Researcher: The surface our minibinder covers is a patch of strands and flanking loops on Basidiomycota RPABC3, a subunit shared by RNA polymerases I, II and III.

The target is: MSTSIVFDHLFTVDSIDKDGKKFDRVARVGAISTTPNLNCIIDLPIEIFSLSQNEKFTLALSTSLSSDNGTSGWRPGMGNEGLAADYEYVCFGKVYKFDEGKQEIATAYISFGGLLLAITGHVRYLTDISVGEDIYLLIRR

The starting binder is: LERLREFFEPGFAQLPKGYSAEELVEIHRKVQEELWEEIIEFLGVKEEEEEEMKEAREEGLKRLKEVLKEIEKQ

Computed backbone of the complex, before any changes:
């Protein structure tokens, strides 16, 4: 069975609201991976899901929540079954922007209904993330 | 135009225990309201596009409600 997971890495929270608390309902969380040159910044709706300083979490991106790979996009009933059942926080969104910088370091920007995720790292970790793609965010601790 | 709709595609794909679909939609709306000015700056939304941005948000929230209502029935 083919996997739909296009990104799967372990992160440790290294900052929360680094520039001061700007929002009542959102935390801007920065995290670093044990993988060199891989980090992310994620906006989290703290009423629903929050992370603490130094907490470890897995962040995965998948094109589908179905174990029967080959179906993508938004489908009724998928949020509590299949791949999503193994995770604490699941969102659906779009890959909005991909900025390639120097020395093969790039940033992928993904929007989940306005909540942003920015993943910065070597392009080899981001090769399966394409602008315009539907994508699921899956987080577990 | 189309980029605004894509940016506001539904966010939450789960219904946490203890939440109704309507509660989660309202939480998402309030989150979007807090992020509004940063989203405008990030996307480079011009003044003449702001009404389209509001429409895109409401379309996304309506779709989110539909999805969460389906999940709630399970």

How do they fit together?

Modeller: The binder has three helices. The loop after the first pairs with the target's backbone at Val90 and Phe92, while the second helix crosses from target Ile48 to Tyr96. Every structure and outcome here is computed, with effects on binding inferred from modelled complexes rather than measured. Each variant makes swaps in the best binder so far, the incumbent.

Researcher: What does K30R do? This second-helix lysine lies against the target's similarly charged Arg25.

Modeller: It is predicted to be harmless, with no gain, so the incumbent stays. Arginine keeps both the contact and the likely repulsion.

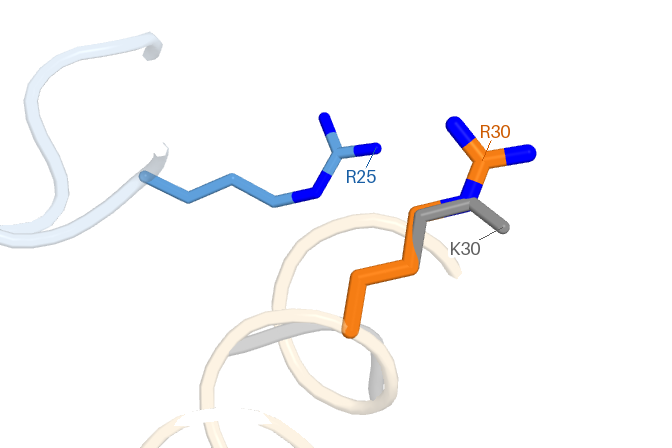
K30R beside target Arg25, with the old side chain gray, the new one orange and target residues blue. Each close-up shows one of several predicted models, with close polar atoms joined by dashes; only those that persist from model to model count as bonds in the text.

Researcher: And L24P with F42L? Binder Leu24 rests on target Ile48, and binder Phe42 on target Tyr96, Tyr109 and Leu116.

Modeller: The variant is level by the score and is not kept. Proline only grazes Ile48 and leucine loses Tyr109, but a new salt bridge from binder Glu34 to target Arg25 may compensate.

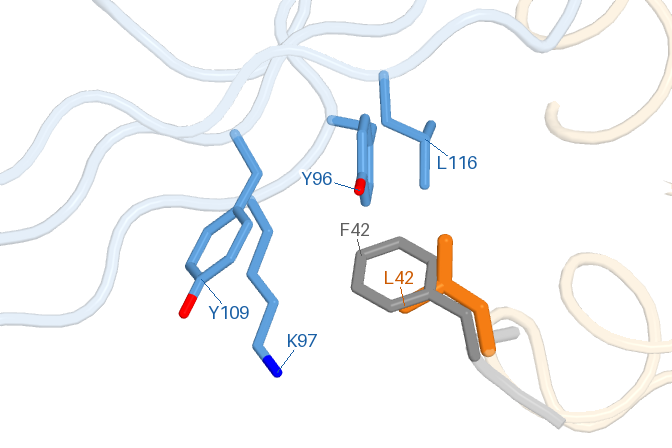
F42L with target Tyr96, Tyr109 and Leu116.

Researcher: What about Q14T? This loop glutamine hydrogen-bonds to the target backbone at Gly79, Ala84 and Val90.

Modeller: It is expected neither to help nor to hurt, and is set aside. Threonine loses those bonds but still touches Gly79 and Val90, suggesting the bonds add little.

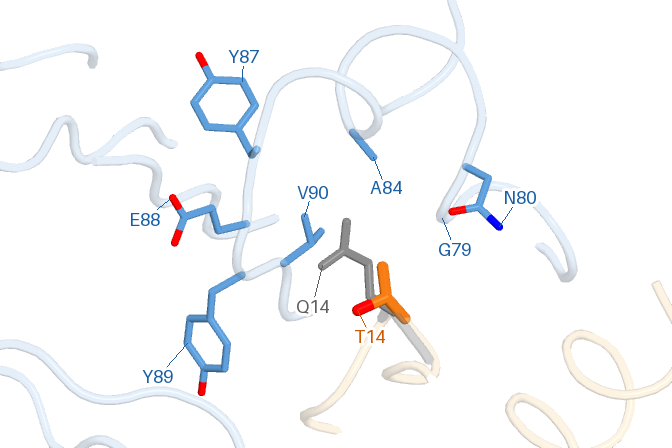
Q14T with target Gly79, Ala84 and Val90.

Researcher: Take R3Y, L15I, Q32A and V67K. On the target, the arginine bonds to Tyr96, the leucine grazes Asn80, the glutamine bonds to Gly113's backbone and the valine meets Trp74.

Modeller: Together they are predicted to be harmless, and the incumbent stands. Tyrosine leans on Tyr96, while the other positions lose most or all contact. The aromatic packing may offset those losses.

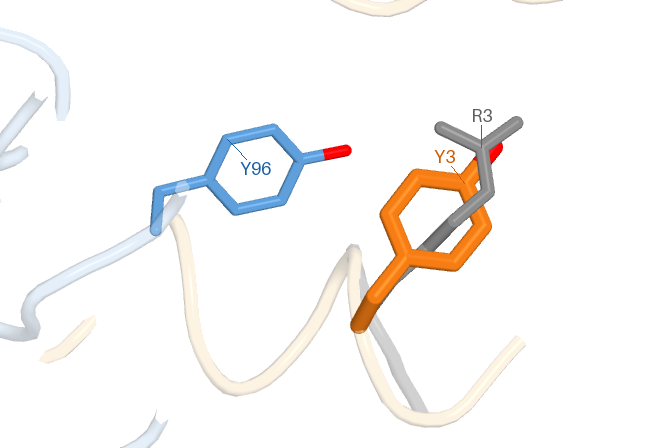
R3Y beside target Tyr96.

Researcher: How does P10G fare? This loop proline makes only faint contact with target Phe92, Gly93 and Gly113.

Modeller: It is far superior by the score and becomes the incumbent. Glycine also only brushes the target, so contacts do not explain the gain. Proline restricts backbone angles, and glycine may let its neighbours form their backbone hydrogen bonds with less strain.

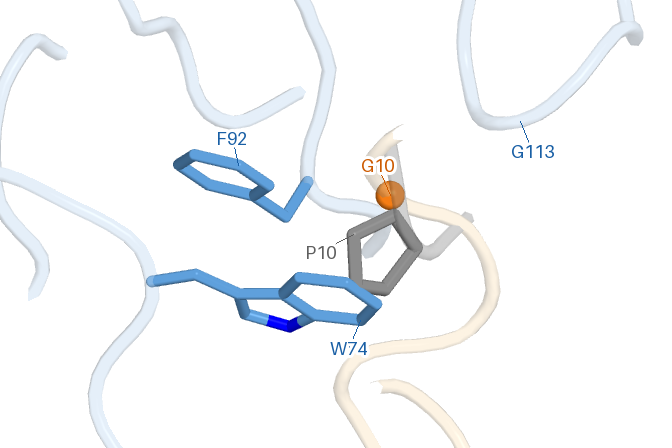
P10G with target Trp74, Phe92 and Gly113.

Researcher: What of Q32A with L64V? Binder Gln32 bonds to the backbone of target Gly113, and binder Leu64, in the third helix, now lies against target Trp74.

Modeller: The pair is expected to hurt and is dropped. Neither shorter side chain holds a steady contact, and binder Gln14 loses its bond to target Val90. Lost reach is a plausible cause, though the earlier neutral variant also contains Q32A, so that swap cannot simply take the blame.

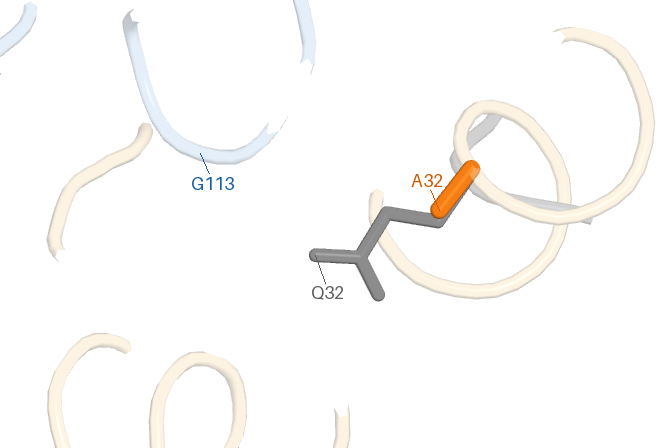
Q32A beside target Gly113.

Researcher: And Q14Y with V67R? Here the glutamine bonds to the target backbone at Gly79, Ala84, Tyr87 and Val90, and the valine touches target Trp74.

Modeller: This variant is superior by the score, and both swaps carry forward. Tyrosine lies along target Glu88, Tyr89 and Val90, bonding to Glu88's backbone, while arginine reaches target Phe92. Larger side chains probably cover this strand better, but their contributions cannot be separated.

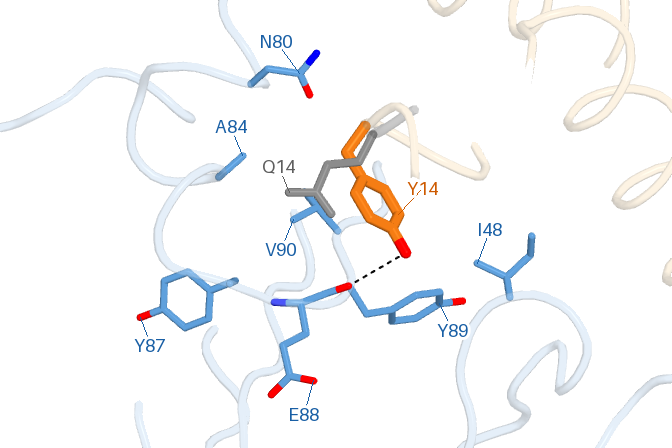
Q14Y with target Glu88, Tyr89 and Val90.

Researcher: What does K30R do on this incumbent, where the lysine still adjoins target Arg25?

Modeller: It is again predicted to be harmless and is not adopted. One positive charge replaces another at the same contact, which presumably changes little.

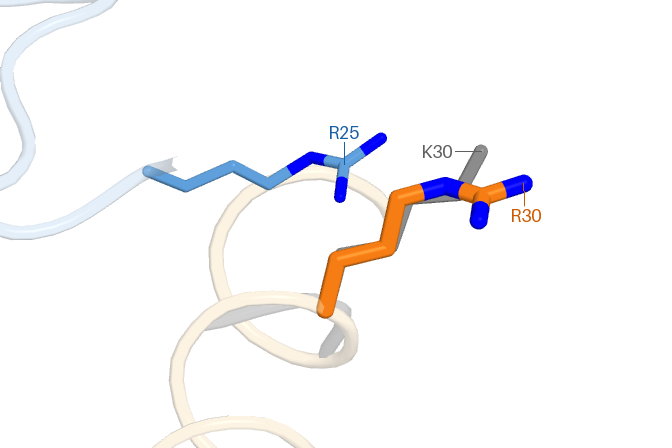
K30R next to target Arg25.

Researcher: Consider G11E. This loop glycine pairs backbone to backbone with target Phe92.

Modeller: The variant ties by the score, so glycine stays. Glutamate preserves the pairing and adds a hydrogen bond to target Tyr89, whose benefit may be cancelled by the cost of taking a charge out of water.

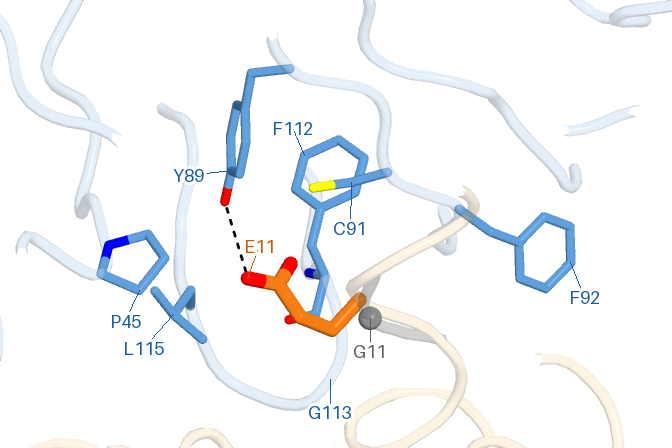
G11E with target Tyr89 and Phe92.

Researcher: What about F12I, L35M, L43D and Q74F? On the target, the phenylalanine covers Pro45, Ile48 and Tyr89, the first leucine meets Phe23 and Val26, the second meets Tyr96, and the glutamine touches Gly77.

Modeller: They are predicted to be very harmful and are discarded. Isoleucine retains only Ile48, and aspartate brings a charge against Tyr96, though it hydrogen-bonds there. Methionine keeps its partners, and the terminal phenylalanine adds target Pro76. Poorer hydrophobic cover at binder positions 12 and 43 is a likely cause, but neither swap is isolated.

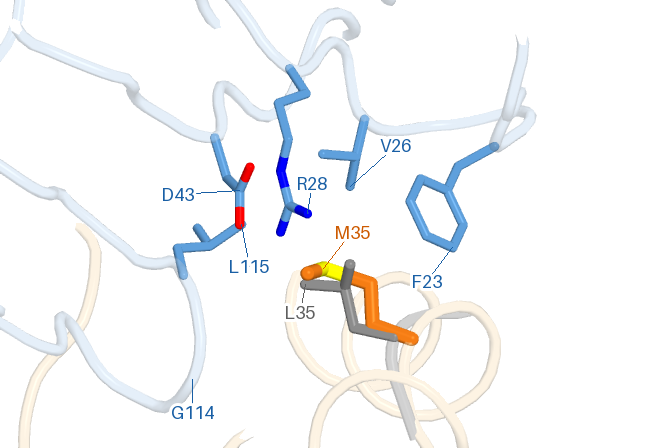
L35M with target Phe23, Val26 and Leu115.

Researcher: And E9F, G11M, R67I and E70T? Binder Glu9 touches target Phe92 and Lys94 and pairs with target Gly113's backbone. The glycine and arginine both meet Phe92, while binder Glu70 skims target Pro76 and Gly77.

Modeller: The variant is far inferior by the score and is dropped. Methionine keeps the Phe92 pairing, and isoleucine and threonine settle on target Trp74 and Pro76. However, binder positions 9, 13 and 14 lose their bonds to the target backbone at Gly113, Val90 and Glu88. Together, the swaps probably pull the loop out of alignment.

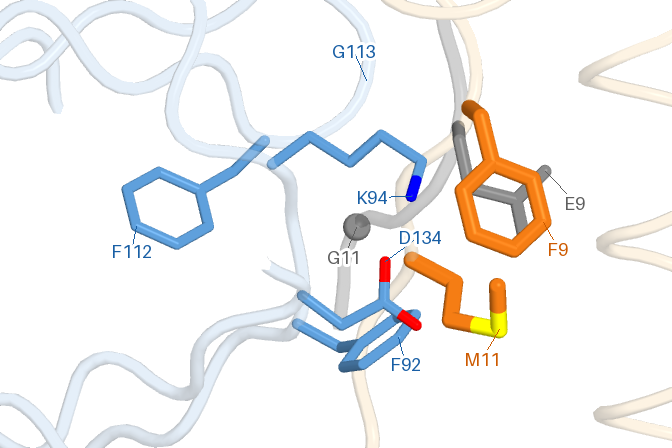
E9F and G11M with target Phe92, Lys94 and Gly113.

Researcher: Take P16K, L35A, E38Y and F42N. On the target, the proline grazes Ile48, the leucine meets Phe23 and Val26, the glutamate forms salt bridges with Lys22 and Arg28, and the phenylalanine covers Tyr96, Tyr109 and Leu116.

Modeller: These are expected to hurt greatly, and none is kept. Lysine gains a bond to Ile48's backbone, but alanine scarcely reaches its partners, tyrosine loses the salt bridges, and asparagine retains only Leu116. Stripping the second helix's hydrophobic face probably contributes.

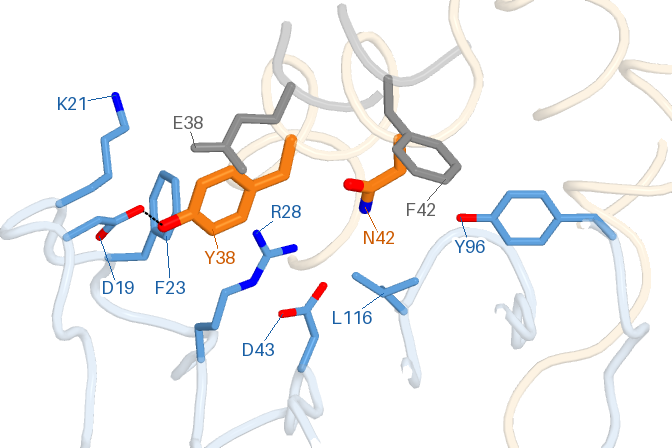
E38Y and F42N with target Phe23, Arg28, Tyr96 and Leu116.

Researcher: How about Y14T, Y19K, V31A and E34D? The tyrosines bond to the target backbone at Glu88 and Glu47 respectively. The valine touches target Val26 and Leu115, and the glutamate bonds to the backbone of target Asp24 and Arg25.

Modeller: The set is predicted to be harmless, leaving the incumbent in place. Both tyrosine bonds vanish and alanine makes little contact, but aspartate keeps the backbone bonds. New contacts, such as binder His28 against target Leu115, may balance the losses.

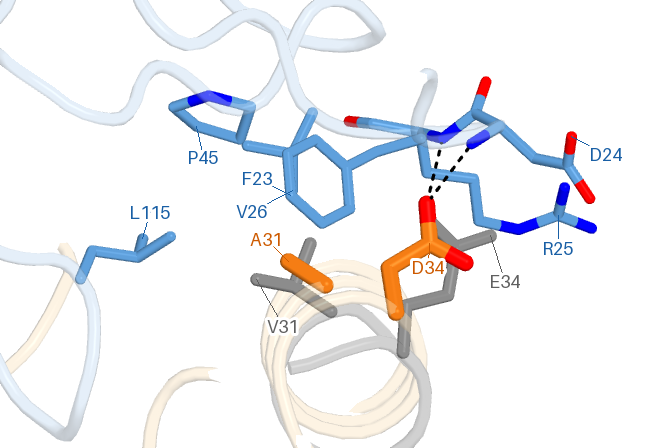
E34D and V31A with target Asp24, Arg25, Val26 and Leu115.

Researcher: Suppose V31A and E34D, starting from those same contacts, come with E51K and E70K. In the binder's third helix, Glu51 has no steady partner and Glu70 skims target Pro76 and Gly77.

Modeller: That combination is predicted to be helpful and becomes the incumbent. Alanine and aspartate behave much as before, binder Leu35 gains contact with target Leu115, and neither lysine steadily touches the target. Contacts do not clearly explain the gain. Overall charge or the seating of the second helix may matter.

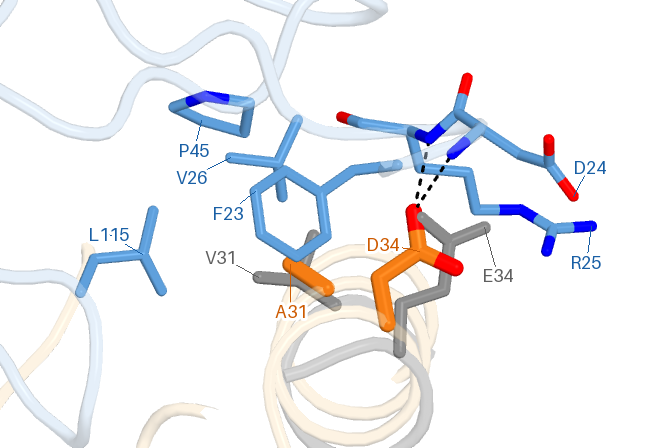
E34D and V31A with target Phe23, Asp24, Val26 and Leu115.

Researcher: What does E38V do? The glutamate touches target Phe23, besides its salt bridges to target Lys22 and Arg28.

Modeller: It is level by the score, so glutamate stays. Valine keeps Phe23 and loses the bridges, suggesting they bring little net benefit, perhaps because water competes for those charges.

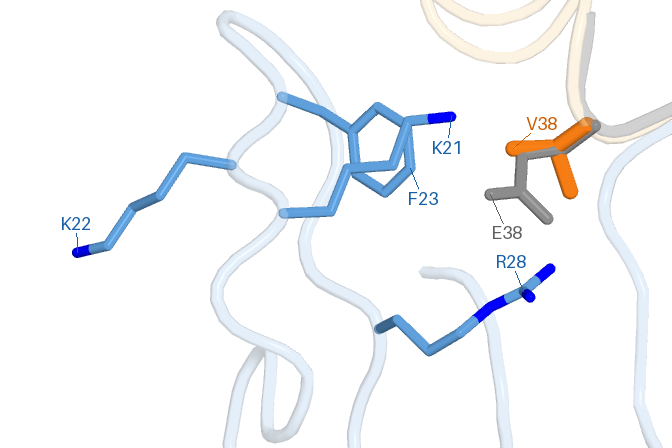
E38V with target Lys22, Phe23 and Arg28.

Researcher: And E9K with H28W? The glutamate lies against target Phe92 and Lys94, and both old residues bond to target Gly113's backbone.

Modeller: The pair is inferior by the score and is not kept. Lysine forms a salt bridge with target Asp134 but approaches the positive Lys94. Tryptophan spreads over target Pro45, Cys91, Phe112, Gly113 and Leu115. Repulsion or crowding may outweigh the added contacts, and either swap could be responsible.

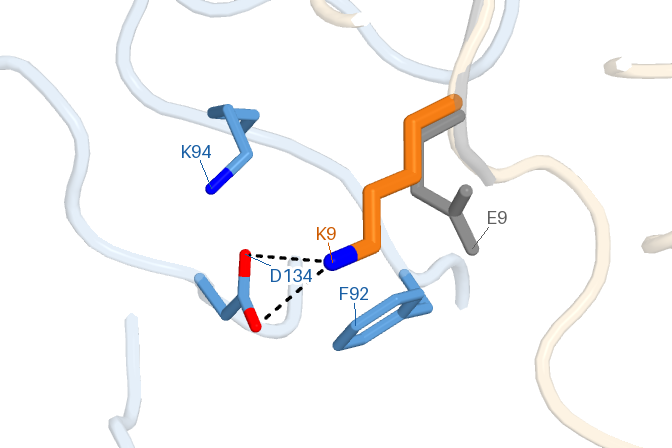
E9K with target Phe92, Lys94 and Asp134.

Researcher: Which design comes out best overall?

Modeller: The incumbent carrying P10G, Q14Y, V31A, E34D, E51K, V67R and E70K, which is far superior to the start by the score and has a confidently predicted interface.

Its sequence is: LERLREFFEGGFAYLPKGYSAEELVEIHRKAQEDLWEEIIEFLGVKEEEEKEMKEAREEGLKRLKERLKKIEKQ

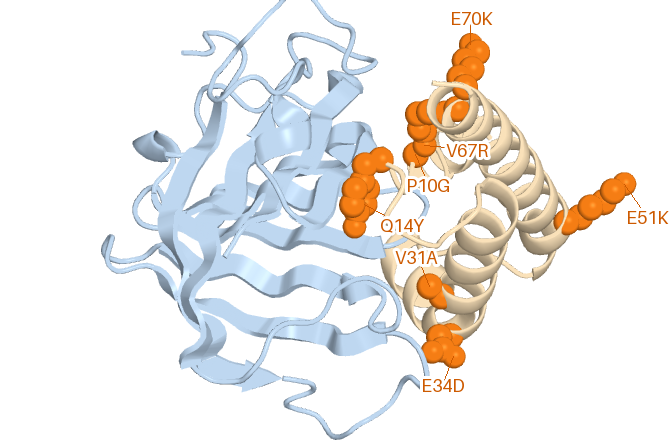
The final complex, with the target pale blue, the binder pale orange and side chains that differ from the start as orange spheres.

Researcher: What does this target want from a binder?

Modeller: The predictions favor a loop whose positions 9, 11 and 13 pair with the target backbone at Gly113, Phe92 and Val90. Glycine in place of proline at binder position 10 is the clearest single gain, and binder Tyr14 and Arg67 are favored as a pair.

They also favor large hydrophobic side chains: binder Phe12 over target Pro45, Ile48 and Tyr89, binder Leu35 against target Phe23 and Val26, and binder Phe42 and Leu43 around target Tyr96, with leucine tolerated at 42. That evidence comes from combined swaps. Binder Phe7 also covers Tyr96 but is never varied. Either acidic residue at binder position 34 reaches the backbone of target Asp24 and Arg25, while the salt bridges from position 38 appear dispensable.

The predictions disfavor combinations that break the loop's backbone pairing, shrink the hydrophobic contacts while making them polar, or put a positive charge beside target Lys94 along with extra bulk at binder position 28.